# Residue replacements in a minibinder against the thioesterase YigI

The target was the bacterial medium/long-chain acyl-CoA thioesterase YigI.

Target sequence: MSDLGRRVLAAQPFSDLLGAELTVFEPGRAELRLPLRPQLRQQFGVAHGGVLSYLADNTLTFAGGSVLGPSVLTSEYKISYLEPAVGDVLIARGSVLHVGRRQAVCRCHIFDVKDERETLCATAMGTIRAVSEPATANTSDGDTPAGDTPE

Starting binder sequence: NYYEDLDKFSDEADKLIEKYINDKEKFYKALDKLSEKYLGEAAKRPRADPVEFMRMRYEYLKRNQ

Folding the sequences together gives this model.
Amino acid sequence: MSDLGRRVLAAQPFSDLLGAELTVFEPGRAELRLPLRPQLRQQFGVAHGGVLSYLADNTLTFAGGSVLGPSVLTSEYKISYLEPAVGDVLIARGSVLHVGRRQAVCRCHIFDVKDERETLCATAMGTIRAVSEPATANTSDGDTPAGDTPE
Amino acid sequence: NYYEDLDKFSDEADKLIEKYINDKEKFYKALDKLSEKYLGEAAKRPRADPVEFMRMRYEYLKRNQ
């Protein structure tokens, strides 16, 4: 796997906080691995739904980015929570279903890994869009408004 | 600005993908020249990510043509 995807992930403070790892990044495919630390579990030891949502969102975005470019955002996605995740690691497998000039439709399946067995615990589908430049990339709170574009 | 140039680079790169979908070597050479035209010194930065990303897009589209 090239360093490209790792550099993108390393620039995401929230992914670093959660401990996500990019394990696959290739044309049309992305996979993230997330160890289920106690802080990521709800009060009964099941992975928090927000963690699953994060994982689906970011995996869809990486999958879309692999075919659209570095500046992408999730436009929308739907997640279905299928089984409680009580294992030790989550593996999210993302793939591209359709690619256009400025958008891709992607799918993500999230697996709960316990005792070396994988159980599908969530699935998602979403639309990833290429964006020209986030208007807030270099905000003018201490910056000039004349340069709303980054440079 | 860089992002307007990046957007133009991406649009032109798509035309090169169509033109050279069956000739990877010509696509890579044309893409490098395109990056010099639209990105200039930015294309020589340690993070020449736009070229690498468009190469990934090429590989996907070629595989699924």

All structures and outcomes described here were computed, not measured in an assay.

## 1. R63→K

The replacement R63→K was predicted to be affinity-neutral. Binder R63, on helix 3, had donated a hydrogen bond to the backbone of target P27, whereas the shorter lysine found no lasting partner. That bond therefore appeared to contribute little. The starting design remained the baseline for comparison.

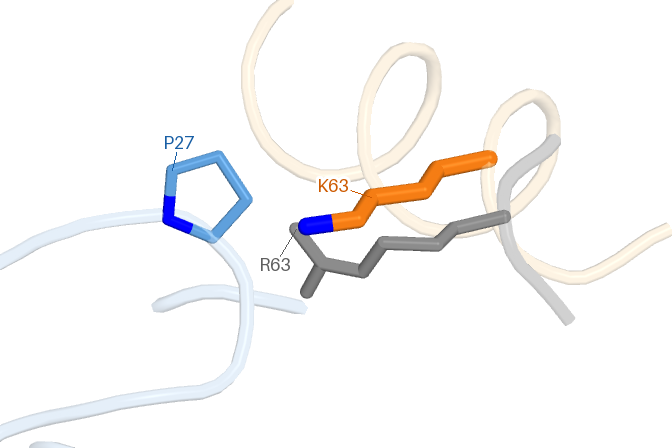
R63→K beside target P27, with the old side chain in gray, the new one in orange and the target in blue. These views use one predicted model apiece and draw its polar contacts as dashes; the text follows the consensus of the predictions, so the two can differ.

## 2. A43→S

A43→S rendered the binder, by prediction, far more potent at binding the target than the baseline. Position 43 lay in a binder loop, and neither alanine nor serine touched the target consistently, so the contacts did not explain the gain. A serine hydroxyl can steady a turn by bonding to nearby backbone, but that explanation remained conjecture. This candidate became the baseline.

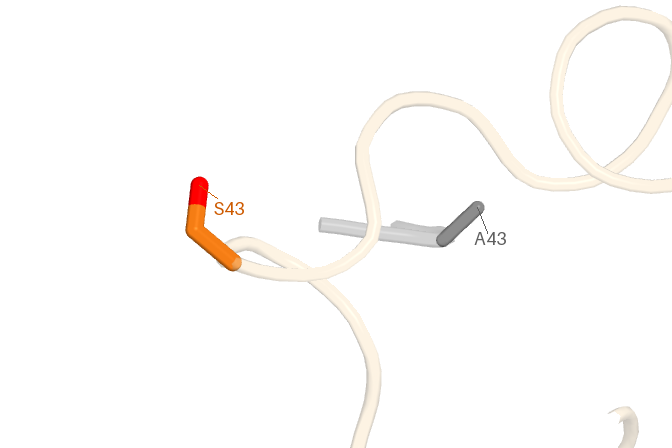
A43→S, with the old binder superposed on the new pose and no target residue near enough to be drawn.

## 3. S10→M

Carrying S10→M, the design was expected to bind more strongly than the baseline. Binder S10, on helix 1, had only grazed target R101. M10 formed a backbone hydrogen bond with that residue, and elsewhere binder F53 gained contact with target V8. Since a methionine side chain is a poor hydrogen-bonding partner, the benefit may have come from better seating of the binder as a whole. M10 was carried forward.

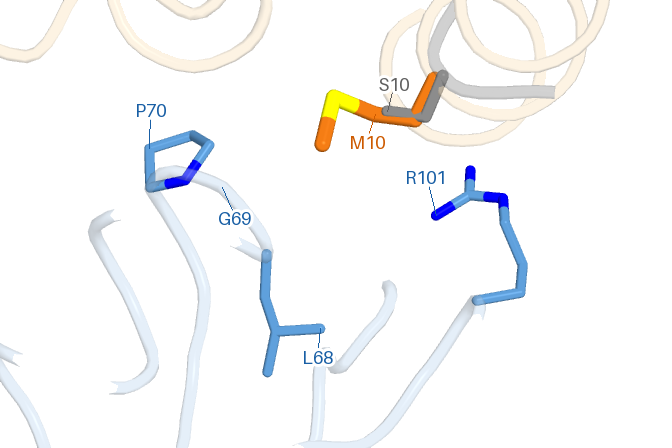
S10→M with target L68, G69, P70 and R101.

## 4. F53→Y + R57→M

The predicted effect of F53→Y + R57→M was much weaker binding. Both positions lay on helix 3. Binder F53 had rested on a largely nonpolar patch formed by target L4, V8, F25, G65, G69 and P70. Binder R57 had lain against target V67 and hydrogen-bonded to the target backbone at V67 and G100. Methionine cannot donate such bonds, which offered one explanation, but the candidate could not be placed reliably on the target and the paired replacements could not be judged separately. The baseline was kept.

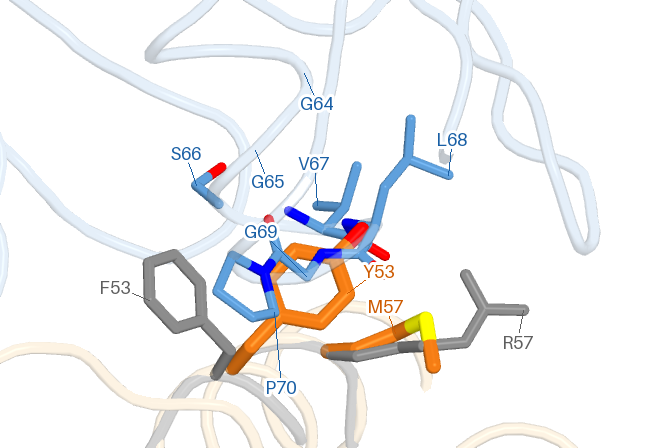
F53→Y + R57→M superposed on the earlier pose, with target residues G64 through P70.

## 5. D7→Q + R57→F

Next to the baseline, the D7→Q + R57→F candidate was modelled as binding far worse. Binder D7, on helix 1, had formed a salt bridge with target R102 and had both touched and hydrogen-bonded to target S132. Glutamine removed its charge, while phenylalanine removed the donors with which binder R57 held the target backbone. Either loss might have explained why no dependable binding arrangement emerged. Neither replacement was retained.

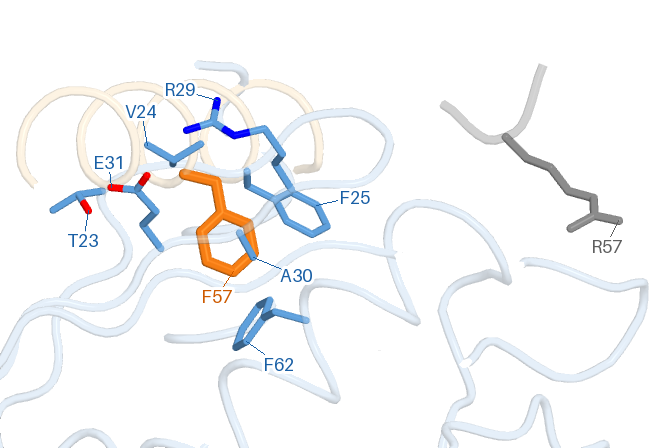
R57→F superposed on the earlier pose, with target residues including F25, R29, E31 and F62.

## 6. D11→Y

Predicted binding by the D11→Y candidate resembled that of the baseline. Binder D11, on helix 1, had formed salt bridges with target R101 and R102, whereas tyrosine merely brushed R101. These ion pairs seemed dispensable, perhaps because water competes effectively for charged groups at a protein surface. With no gain, D11 stayed.

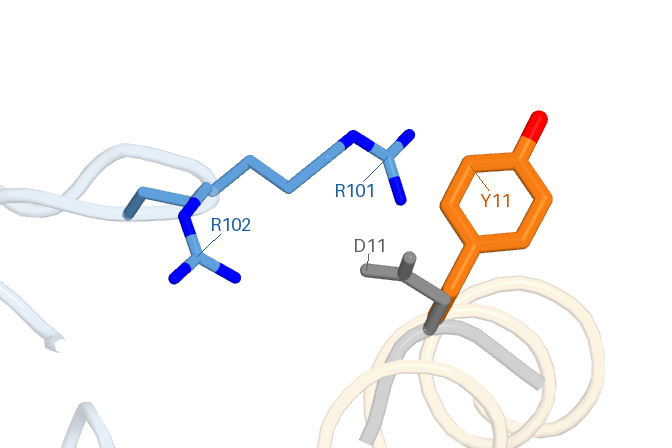
D11→Y beside target R101 and R102.

## 7. R45→Q

R45→Q was computed to be affinity-reducing. Neither side chain at this helix 3 position engaged the target persistently. Nearby binder R47, however, lost both its backbone hydrogen bond and its packing with target R7. The cost may thus have been indirect, arising from a local rearrangement of the binder. The baseline retained R45.

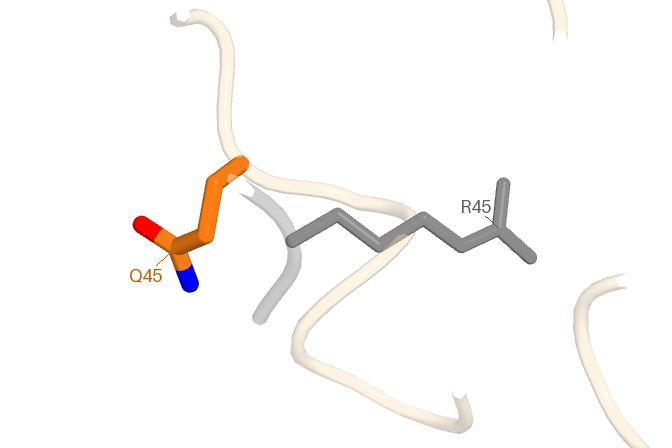
R45→Q, with no target residue close enough to be shown.

## 8. Y60→M

In the predictions, Y60→M left the binder far less potent at binding than the baseline. The ring of binder Y60, on helix 3, had covered target P27, G28, V67, V96 and V99. With methionine, the complex had no well-defined geometry. Nonpolar character alone was apparently insufficient, and this patch seemed to prefer a flat, rigid ring to a flexible chain. The candidate was set aside.

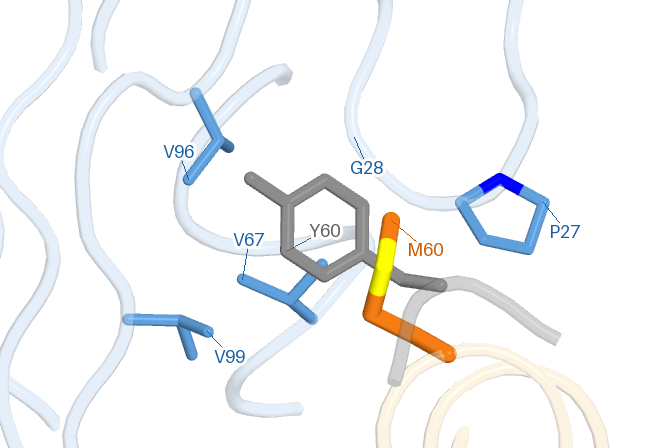
Y60→M with target P27, G28, V67, V96 and V99.

## 9. D7→E + M56→R

With D7→E + M56→R, the design was predicted to be a much weaker binder than the baseline. Binder M56, on helix 3, had nestled against target F25, E26, P27 and S66, where arginine may have introduced a bulky charge that was difficult to bury. Glutamate at binder position 7 preserved the charge that paired with target R102 but lengthened its reach. The candidate's position on the target was too uncertain to interpret, and the loss could not be assigned to either replacement alone. Both were discarded.

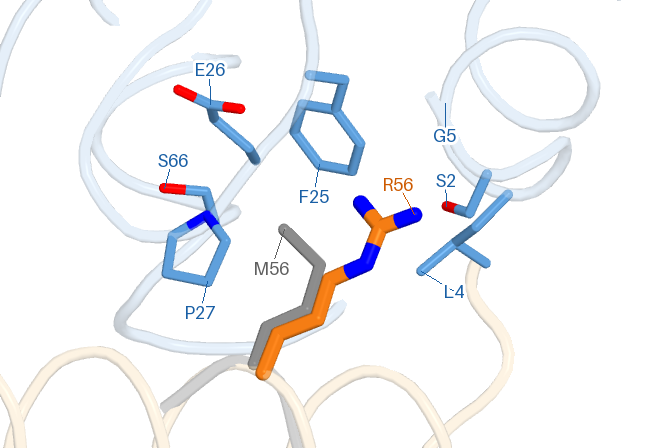
M56→R superposed on the earlier pose, with target residues including F25, E26, P27 and S66.

## 10. P46→R + F53→Y

The expected effect of P46→R + F53→Y was stronger binding. Binder Y53 kept the ring's contacts with target L4, F25, G65, G69 and P70, though not V8. Position 46, also on helix 3, had no regular target partner before or after, but removing a proline can alter the local backbone. Consistent with this, binder R45 replaced R47 against target R7, despite their like charges. Binder D49 also gained contact with target L4, while binder Y3 lost contact with target S132.

Neither replacement could be credited alone. Tyrosine was evidently acceptable at position 53, however, which pointed to R57→M as the likelier liability in candidate 4. Both replacements entered the baseline.

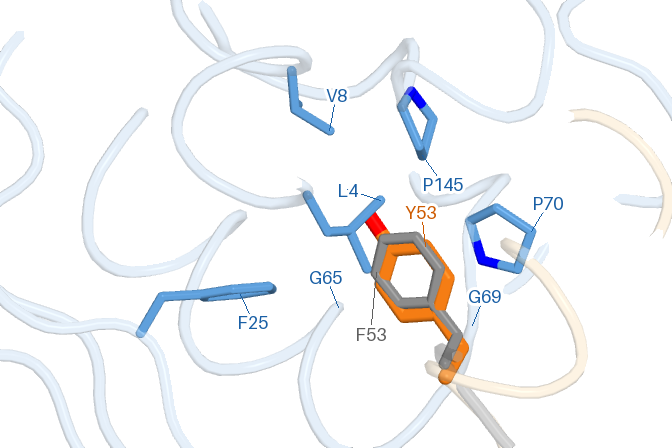
F53→Y with target L4, V8, F25, G65, G69, P70 and P145.

## 11. Y60→T

Compared with the baseline, the Y60→T candidate was predicted to bind worse. Threonine still touched target V67 and added a hydrogen bond to the backbone of target G28, but gave up the ring's broader coverage. Binder L61 came into contact with target V99. These new interactions apparently did not make up for the lost aromatic surface, and Y60 was retained.

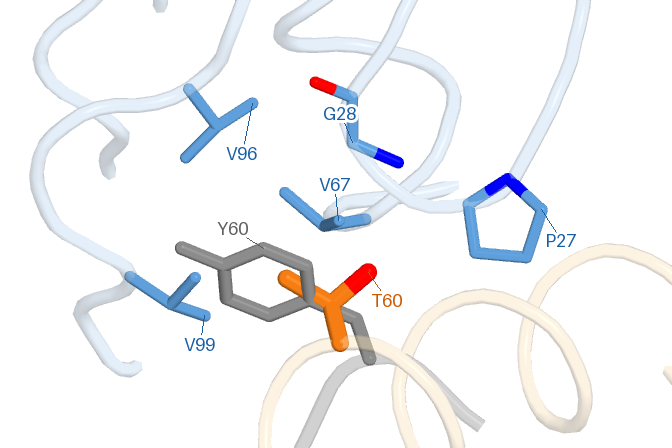
Y60→T beside target P27, G28, V67, V96 and V99.

## 12. Y3→E

Modelled binding by the Y3→E candidate trailed that of the baseline. Binder Y3, on helix 1, had leaned on target E133 and P134, whereas glutamate lay against target S132 and E133. Trading a ring–proline contact for neighbouring negative charges was plausibly unfavorable.

The binder also moved. Its R47 reached target A11 and its E52 formed a salt bridge with target R7, while its R45 and D49 lost their packing against target R7 and L4, respectively. The baseline was unchanged.

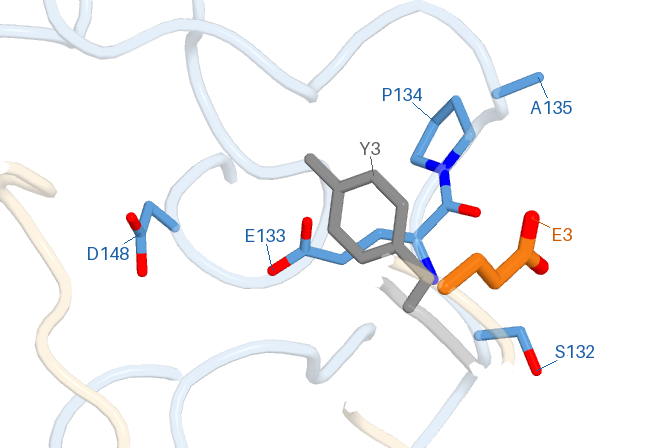
Y3→E with target S132, E133, P134, A135 and D148.

## 13. D49→M + M54→A

The pair D49→M + M54→A, both on helix 3, was predicted to reduce affinity. Binder M49 kept contact with target L4 and reached target P70, but could not reproduce the aspartate's salt bridge with target R7. Binder E52 also lost its hydrogen bond to target S2. Position 54 made no sustained target contact in either form, although shortening it could have loosened the binder's own packing. The lost polar interactions were a possible cause, but neither replacement was isolated and neither was kept.

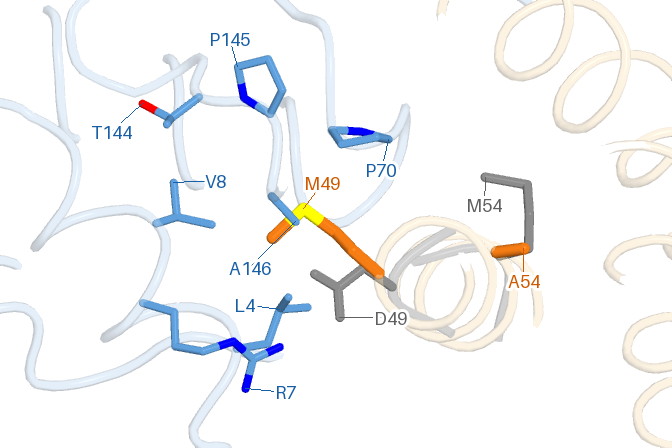
D49→M + M54→A with target residues including L4, R7, V8 and P70.

## 14. Y60→W

Y60→W was expected to make the design far less potent at binding than the baseline. Unlike tyrosine, tryptophan held no stable contact with target P27, G28, V67, V96, V99 or any other target residue. The binder shifted, breaking the salt bridge between its D11 and target R101 and separating its R45 from target R7. The fused rings were probably too large or awkwardly shaped for the site, so Y60 again stayed.

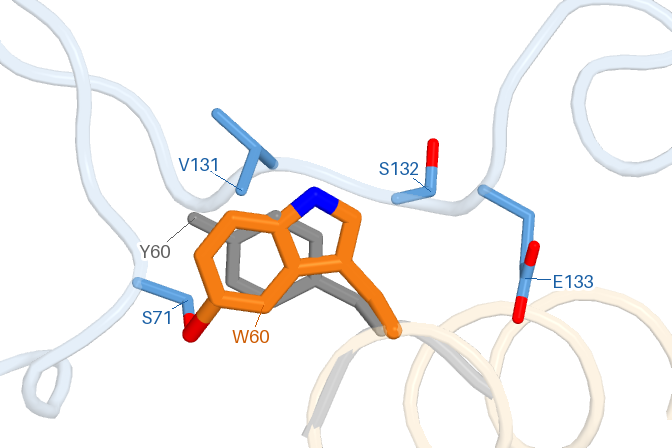
Y60→W, with the old binder superposed on the new pose, beside target S71, V131, S132 and E133.

## 15. D7→S + Y53→V

Bearing D7→S + Y53→V, the design was computed to be a far weaker binder than the baseline. Serine lacked the charge that had paired binder D7 with target R102. Valine, short and poorly suited to helices, was unlikely to span target L4, F25, G65, G69 and P70 as binder Y53 had. No trustworthy arrangement of the complex was obtained, so both explanations remained inferences. The candidate was dropped.

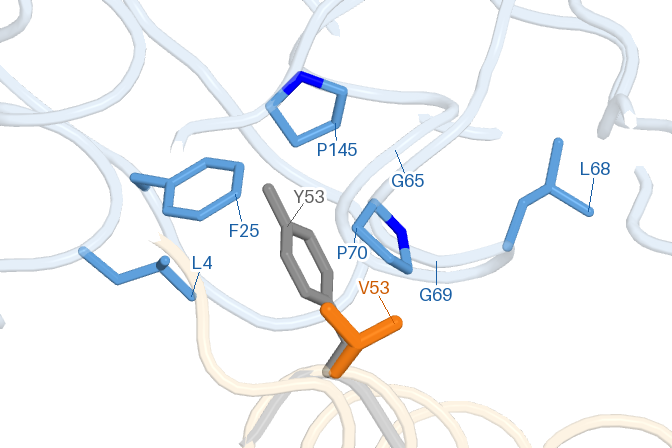
Y53→V superposed on the earlier pose, with target residues including L4, F25, G65, G69 and P70.

## 16. Y3→E + D7→E

The modelled effect of Y3→E + D7→E was weaker binding. Binder E3 lost the tyrosine's contact with target P134 and sat against the like-charged target E133. Binder E7 only skimmed target S132 and, although still acidic, no longer paired with target R102. As the binder shifted, its R47 and E52 engaged target R7 and its Y53 reached target V8, while its R45 and D49 lost the same contacts as in candidate 12. Because Y3→E had been unfavorable alone, the contribution of D7→E was unclear. Neither was adopted.

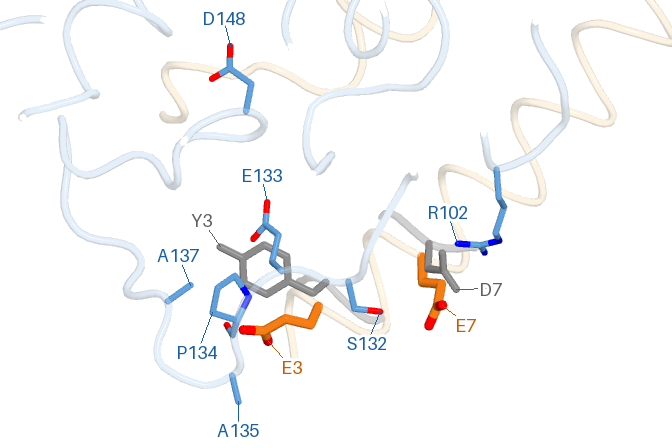
Y3→E + D7→E with target residues including R102, S132, E133 and P134.

## The final design and what the predictions favored

The best design was candidate 10, which carried S10→M + A43→S + P46→R + F53→Y and was predicted to bind far better than the starting design. Its interface was modelled with confidence, with binder M10 now resting against target P70.

Final binder sequence: NYYEDLDKFMDEADKLIEKYINDKEKFYKALDKLSEKYLGEASKRRRADPVEYMRMRYEYLKRNQ

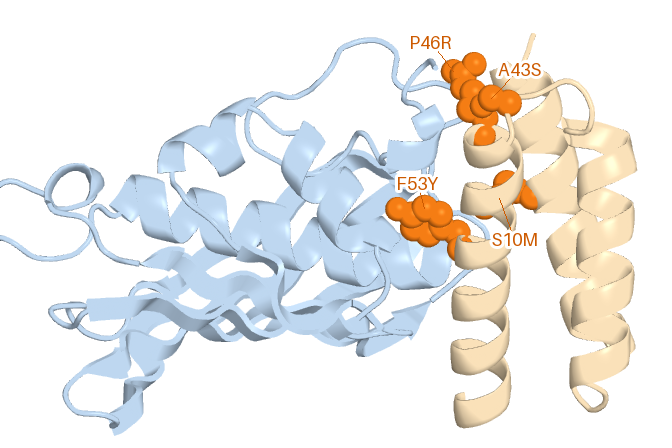
The whole final complex, with the target in pale blue, the binder in pale orange and side chains that differ from the start as orange spheres.

The predictions favored an interface built around binder helix 3. Position 53 suited phenylalanine or tyrosine, laid across target L4, F25, G65, G69 and P70. Position 60 was selective for tyrosine against target P27, G28, V67, V96 and V99, with methionine, threonine and tryptophan all faring worse. Between them, the favored side chains were an uncharged methionine at 56 and an arginine at 57 that bonded to the target backbone, although these were only replaced in combination with other positions.

Around this core, the predictions favored binder Y3 against target E133 and P134, methionine at binder position 10, and aspartates at binder positions 7 and 49 facing target R102 and R7, respectively. The evidence for those aspartates also came from paired replacements. Binder S43 and R45 were preferred for possibly indirect reasons, whereas D11 and R63 each tolerated the replacement tried. The changes to avoid were placing an acid beside target E133, reshaping the tyrosine at 60 and, less certainly, removing the ring at 53, adding charge at 56 or losing the hydrogen-bond donors at 57.